User: The target is a bacterial MoaD/ThiS family protein.

Target sequence: MTALNTSNQPTINLNLYATLSTYRPRNPSHYPIQSGMTLGELVEQLLIPSSTAVTVFVNGKTVAMDSQLRGNEEVKIFPLMGGG

Starting binder: SIEAERFLKRFDRYKEEAKKLSSGSDQFEFLNRGKMKLVKEIKQSKKLSEREKRELRRILYQKMLDFIKDL

Backbone model:
């Protein structure tokens, strides 16, 4: 059976650190997203509680939670500790 | 200032110790705990001006971000 690449389903390389590792999904290195999904929506989809403050890097840069994903990004999520 | 440099050197020592740990999560936890200790000491310092305290905390936060982005 030939896979249809024309779907253009975007994925990201997702890494969760420290206490957030308990929310790691299956296949995090090719985690499916919807194009235009915000980081806030991603965090919610991962079932990370809204009371848990996080710091998110996309391609090595910190980003706001309303930033959108397109696919092929490297996403790293850490707990936010000690303010800043 | 000399006092601010001492705090920065202590943070760098925490970074070097963190690198000896085997996982990125362990490295984050160790370095963050060290940063929180330094921030508490900076806030209580009688040798730093309030401007120096704010700037030093900002520098430590940025150094923490620079370290963890590559974990």
């Amino acid at each position: 059976m030939t896979a249809l690449n024309t779907s253009n389903q975007p994925t990201i390389n997702l890494n969760l650190y420290a206490t957030l590792s308990t929310y790691r999904p299956r296949n995090p290195s090719h985690y499916p997203i919807q194009s235009g999904m915000t980081l806030g929506e991603l965090v919610e989809q991962l079932l990370i509680p809204s009371s848990t403050a996080v710091t998110v890097f996309v391609n090595g840069k910190t980003v706001a939670m309303d930033s959108q994903l397109r696919g092929n990004e490297e996403v790293k999520i850490f707990p936010l500790m000690g303010g800043g | 200032s000399i006092e601010a440099e001492r705090f920065l050197k202590r943070f760098d020592r925490y970074k070097e110790e963190a690198k000896k740990l085997s996982s990125g999560s362990d490295q984050f936890e160790f370095l963050n705990r060290g940063k929180m200790k330094l921030v508490k000491e900076i806030k209580q310092s009688k040798k730093l001006s309030e401007r120096e305290k704010r700037e030093l905390r900002r520098i430590l936060y940025q150094k923490m971000l620079d370290f963890i982005k590559d974990l």

Model: Every structure and binding effect described here is a computed prediction, not a measurement.

User: What does S25Q do to the binder?

Model: S25Q is predicted to bind worse than the starting design. Binder Ser25, in helix 2, hydrogen-bonds to the backbone of target Ala18. Glutamine keeps that bond, adds one to target Leu16 and rests against Tyr17, so these contacts don't explain the loss.

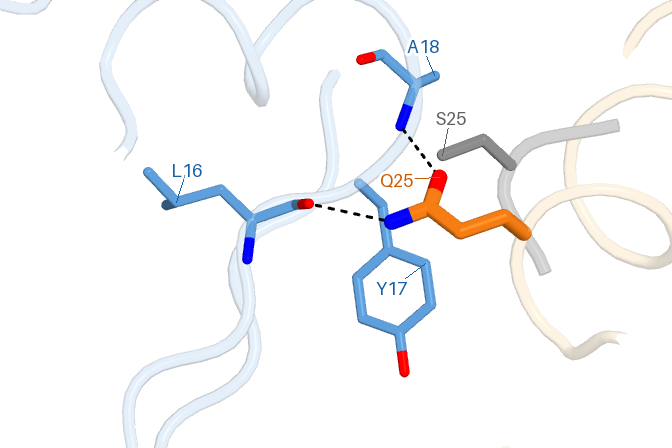
S25Q beside target Leu16, Tyr17 and Ala18, with the old side chain gray, the new one orange and target residues blue. Each close-up shows one of several predicted models, with close polar atoms joined by dashes; the text follows the consensus of the predictions, so the two can differ.

User: What about D70E?

Model: It scores below the starting design. Binder Asp70, in helix 3, grazes target Lys76, whereas glutamate finds no lasting contact and the binder sits differently.

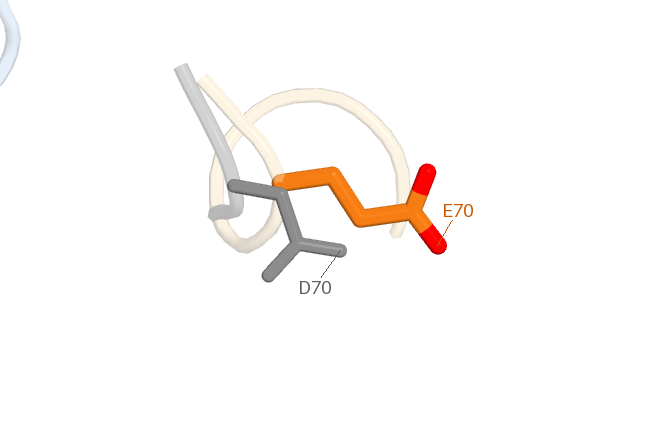
D70E, with the old binder overlaid on the new pose.

User: And K69P?

Model: K69P is predicted to bind far worse. Binder Lys69 lies against target Phe57, and its backbone hydrogen-bonds to target Lys76. With proline, which probably distorts helix 3, the binder cannot be placed reliably.

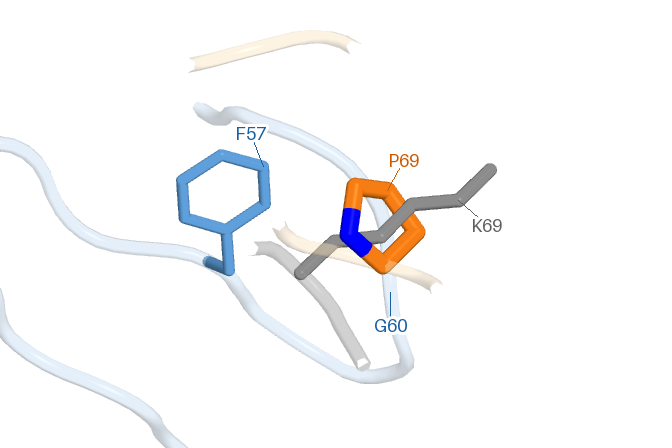
K69P near target Phe57 and Gly60.

User: How do L65N, I68N and D70Y fare together?

Model: That design scores far below the start, and its placement is uncertain. Binder Leu65 originally covers target Phe57 and Thr62, while Ile68 meets target Phe57 and Phe78. Polar asparagines probably suit this aromatic surface poorly, though D70Y may contribute too.

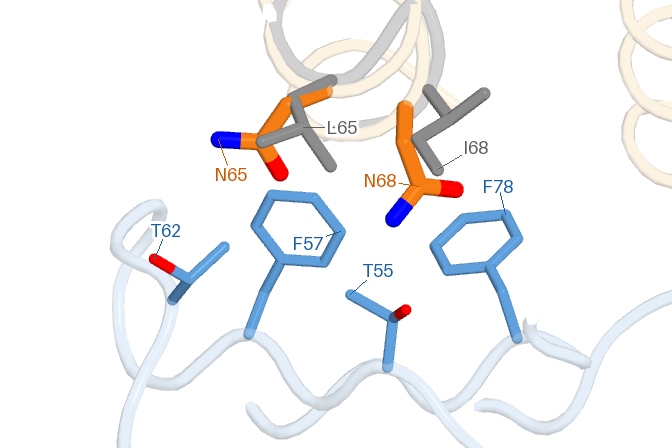
I68N and L65N overlaid on the earlier pose, near target Thr55, Phe57, Thr62 and Phe78.

User: What happens with S25V?

Model: Predicted binding is far worse. Valine lacks the hydroxyl that bonds to target Ala18 and settles against target Phe57, Lys76 and Phe78. The binder shifts, and its Phe28 and Glu29 also leave Ala18, suggesting that serine helps position helix 2.

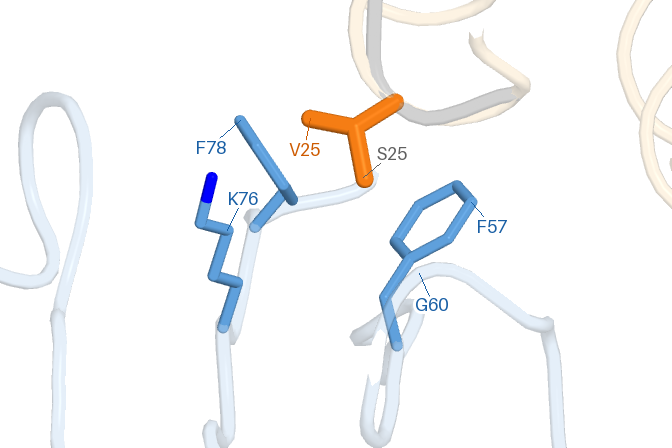
S25V near target Phe57, Lys76 and Phe78, with the old binder overlaid on the new pose.

User: And I68P with L71F?

Model: The pair scores far below the start, with no dependable binding position. Binder Leu71, the last residue, originally nestles against target Tyr17 and Phe78 and bonds to Tyr17 through its backbone. Proline may disrupt the preceding helix, or phenylalanine may fit poorly.

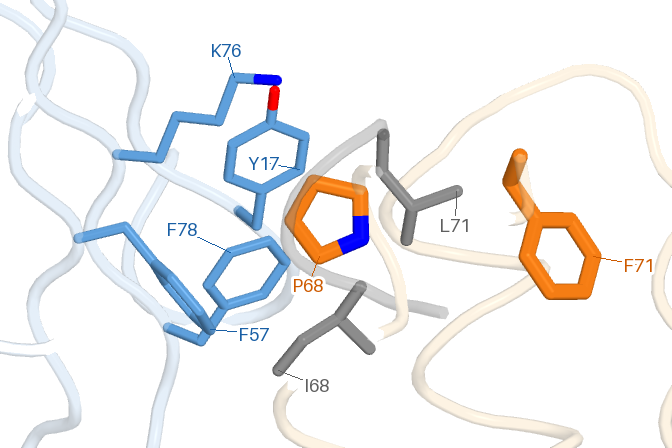
L71F and I68P overlaid on the earlier pose, near target Tyr17, Phe57 and Phe78.

User: What about K35R, R58Q and Y61K?

Model: This combination is predicted to bind better and becomes the best design so far. Where binder Lys35 only brushes target Met81 and Gly82, Arg35 hydrogen-bonds to the backbones of both and of Gly83. Binder residue 61 trades target Gly84 for Met81, residue 58 has no lasting contact either way, and Leu65 loses target Thr62. Arginine's several hydrogen-bond donors plausibly suit the target's exposed tail, but no substitution is isolated.

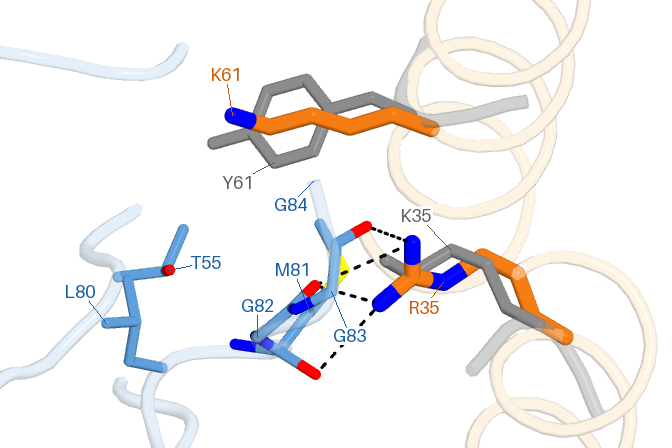
K35R and Y61K beside target Thr55 and Leu80 through Gly84.

User: And E5R with M64L?

Model: This design scores below the best design so far. Binder position 5, in helix 1, holds no contact before or after. Leu64 meets target Met81 as methionine does, but binder Lys61 loses Met81, which may contribute.

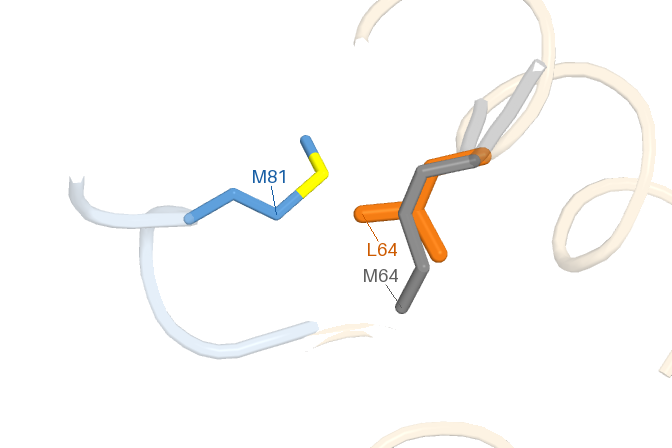
M64L beside target Met81.

User: What does F67Y do?

Model: It is predicted to bind better and is carried forward. Neither ring at binder position 67 keeps a target contact. Binder Arg35 now also leans on target Met81, so the benefit may be indirect.

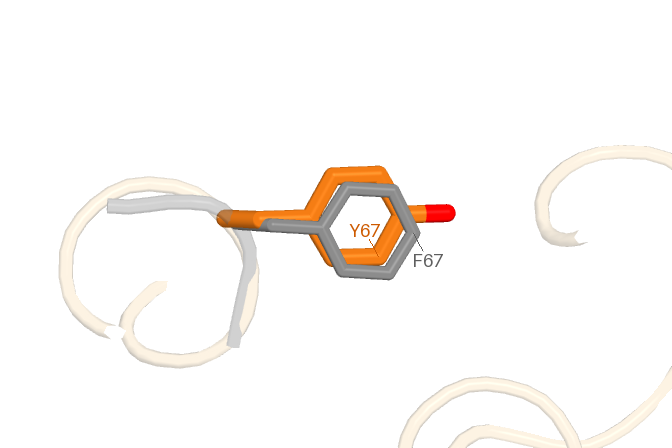
F67Y, with no target residue close enough to draw.

User: How about K61Y with M64L?

Model: The pair scores above the best design so far, and both substitutions stay. The restored binder Tyr61 lies along target Leu80, Gly82 and Gly83, replacing lysine's contact with Met81. Binder residues 64 and 28 switch from Met81 to Leu80, and binder Asn32 lets go of Met81. A hydrophobic cluster around Leu80 may explain the gain. M64L also appears in a losing pair, so its value may depend on its neighbours.

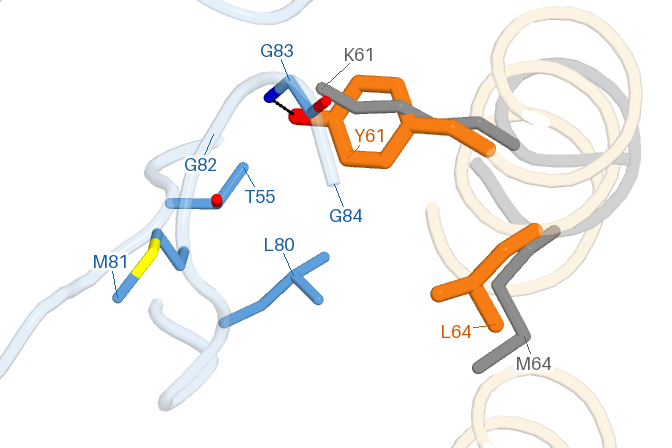
K61Y and M64L beside target Thr55 and Leu80 through Gly84.

User: What happens with S25N?

Model: It is predicted to bind far worse. Asparagine retains serine's bond to target Ala18 and additionally touches Tyr17, so the contacts leave the drop unexplained.

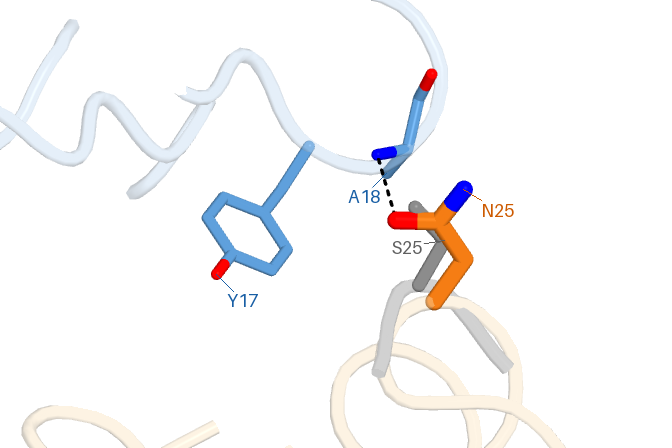
S25N beside target Tyr17 and Ala18.

User: And F28M with Y61F?

Model: Together they score far below the best design so far. Binder Phe28 spans target Ala18, Phe78, Pro79 and Leu80, whereas methionine reaches only Phe78 and Pro79. Binder Phe61 merely skims target Thr55 and Gly82, and binder Leu71 loses Phe78. Either the missing ring at 28 or the missing hydroxyl at 61 could loosen the fit.

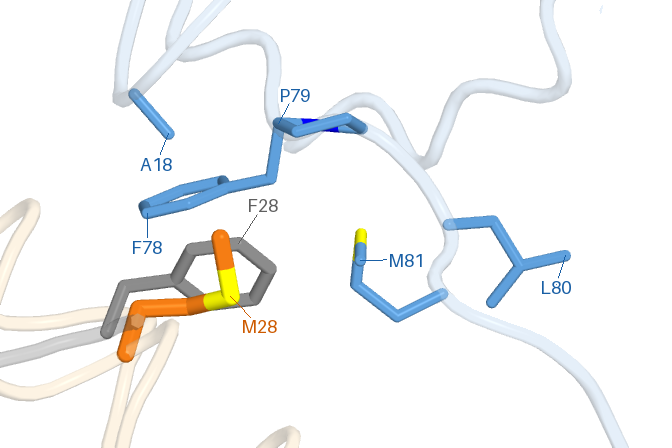
F28M beside target Ala18 and Phe78 through Met81.

User: What about F28L with Y61W?

Model: Predicted binding is far worse, and the binder finds no reliable position. Leucine may underfill the space beside target Phe78 and Pro79, or tryptophan may crowd the tail where tyrosine lies.

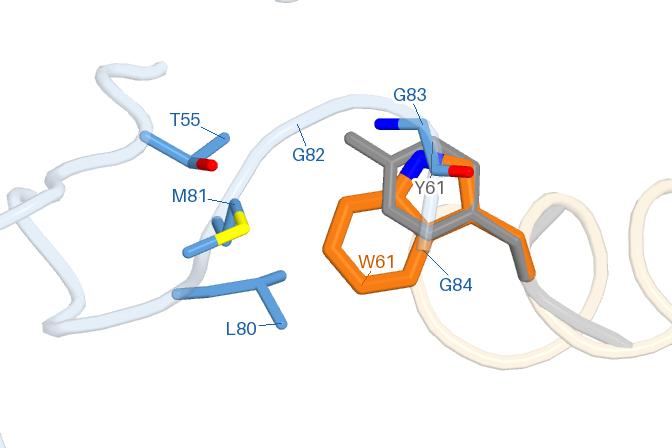
Y61W overlaid on the earlier pose, near target Thr55 and Leu80 through Gly84.

User: How does I68V fare?

Model: It scores below the best design so far. Valine still touches target Phe57 and Phe78, but with one carbon fewer it probably covers their rings less fully.

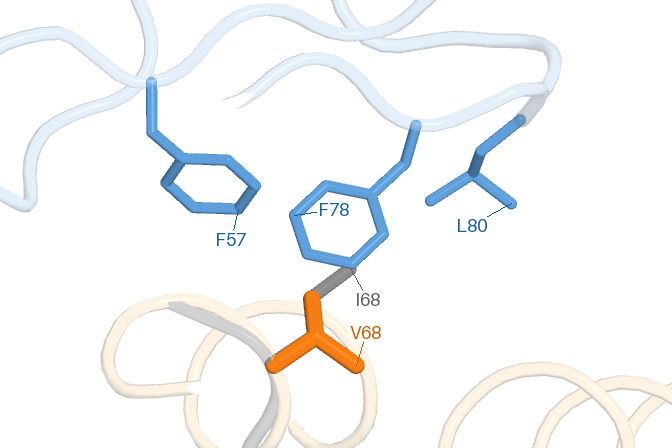
I68V beside target Phe57, Phe78 and Leu80.

User: And S25D with Y61K?

Model: This design is predicted to bind far worse. Binder Asp25 keeps the bond to target Ala18 and presses against it, while Lys61 gives up tyrosine's contacts with target Leu80, Gly82 and Gly83. The uncovered tail and a charge beside Ala18 are both plausible costs.

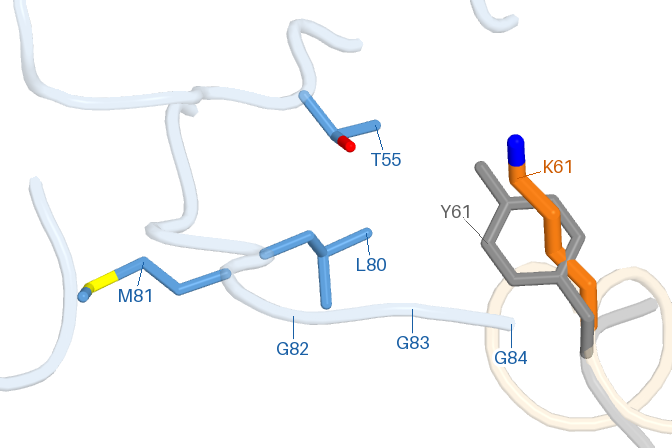
Y61K near target Thr55 and Leu80 through Gly84.

User: What do S25E, E29L and Y67F do?

Model: They score far below the best design so far. The binder shifts, and its residues 25, 28 and 29 all leave target Ala18. Glu25 instead meets target Phe57 and Phe78 and forms a salt bridge with Lys76, while Leu29 touches Phe78. These new contacts apparently fail to compensate. Y67F, still without a target contact, also undoes an earlier gain.

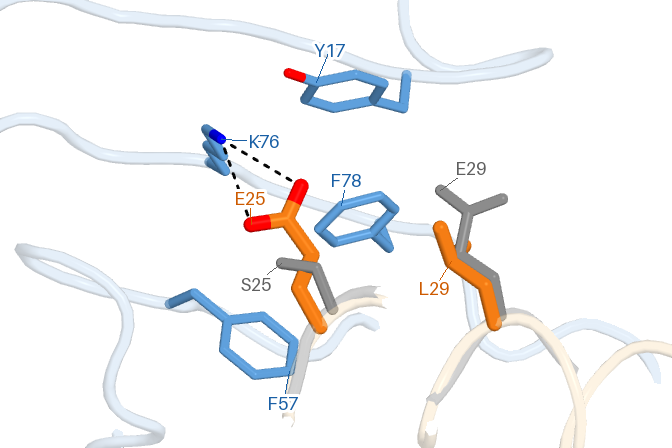
S25E and E29L near target Tyr17, Phe57, Lys76 and Phe78, with the old binder overlaid on the new pose.

User: And S25H, E29K and L71I?

Model: The prediction is far worse binding. All three positions keep their partners, while His25 adds target Tyr17 and the backbone of Ile71 bonds to target Lys76. The contacts don't account for the loss, though it matches the other replacements of Ser25.

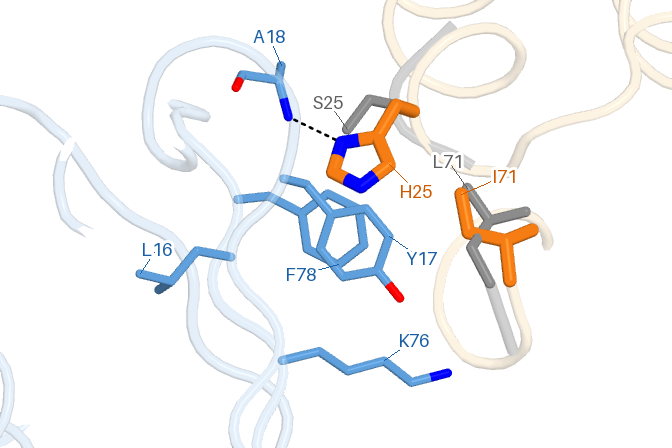
L71I and S25H beside target Tyr17, Ala18, Lys76 and Phe78.

User: What about R35M, K69M and L71Q?

Model: That design scores far below the best design so far and cannot be placed with confidence. Beforehand, binder Arg35 only grazes target Leu80 and Gly84, whereas Lys69 engages target Phe57 and Lys76, and Leu71 covers target Tyr17 and Phe78. Polar glutamine may suit those rings poorly, but any of the three could contribute.

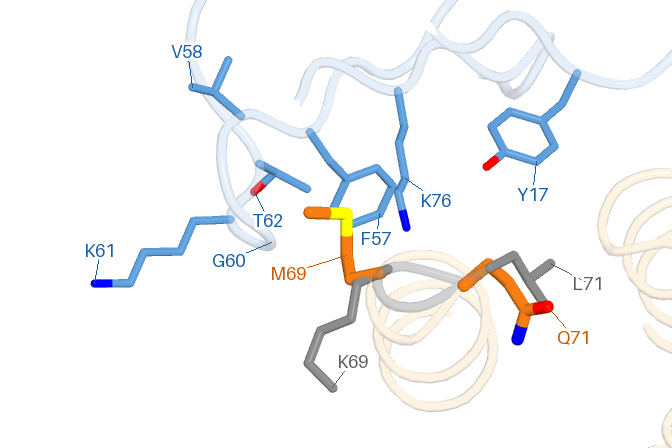
L71Q and K69M overlaid on the earlier pose, near target Tyr17, Phe57 and Lys76.

User: And L65A with L71Q?

Model: The pair is predicted to bind far worse, with no trustworthy placement. Alanine shortens the side chain covering target Phe57 and Thr62, and glutamine replaces the leucine on target Tyr17 and Phe78. Both probably erode the hydrophobic contact.

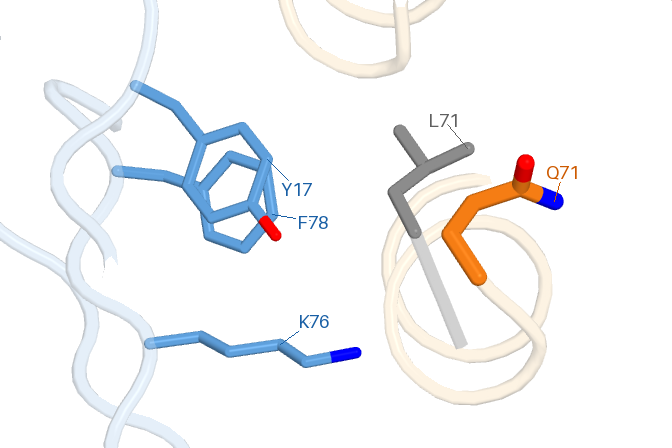
L71Q overlaid on the earlier pose, near target Tyr17, Lys76 and Phe78.

User: Which design is best overall?

Model: The one carrying K35R, R58Q, M64L and F67Y, with Tyr61 restored, is best and is predicted to bind far better than the start.

Final binder: SIEAERFLKRFDRYKEEAKKLSSGSDQFEFLNRGRMKLVKEIKQSKKLSEREKRELRQILYQKLLDYIKDL

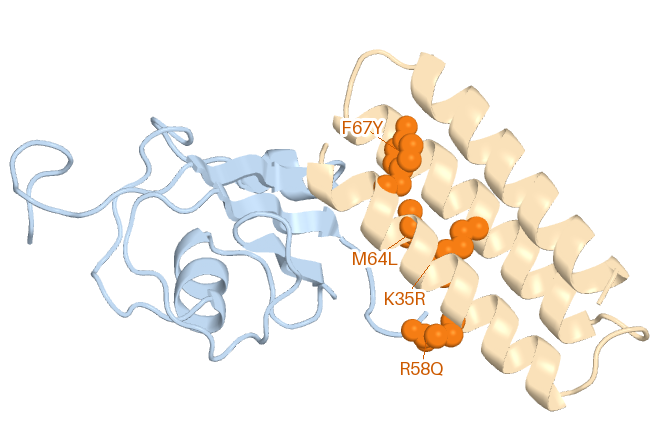
The final complex, with the target pale blue, the binder pale orange and side chains that differ from the start as orange spheres.

User: What does this target want from a binder?

Model: The predictions favor hydrophobic cover for target Tyr17, Phe57 and Phe78, supplied by binder Leu65, Ile68 and Leu71, with isoleucine preferred over valine at 68. They also favor binder Phe28, Tyr61 and Leu64 gathered around target Leu80, although those positions change only in combinations. Position 25 suits a small serine bonded to the backbone of target Ala18, and every replacement tried scores lower. Binder Tyr67 helps without a direct contact, while Arg35 and Gln58 are supported only as part of a group.

The predictions argue against proline late in helix 3, where binder Lys69 meets target Phe57 and Lys76, against smaller or polar residues on the aromatic patch, and against substitutions that draw helix 2 away from target Ala18.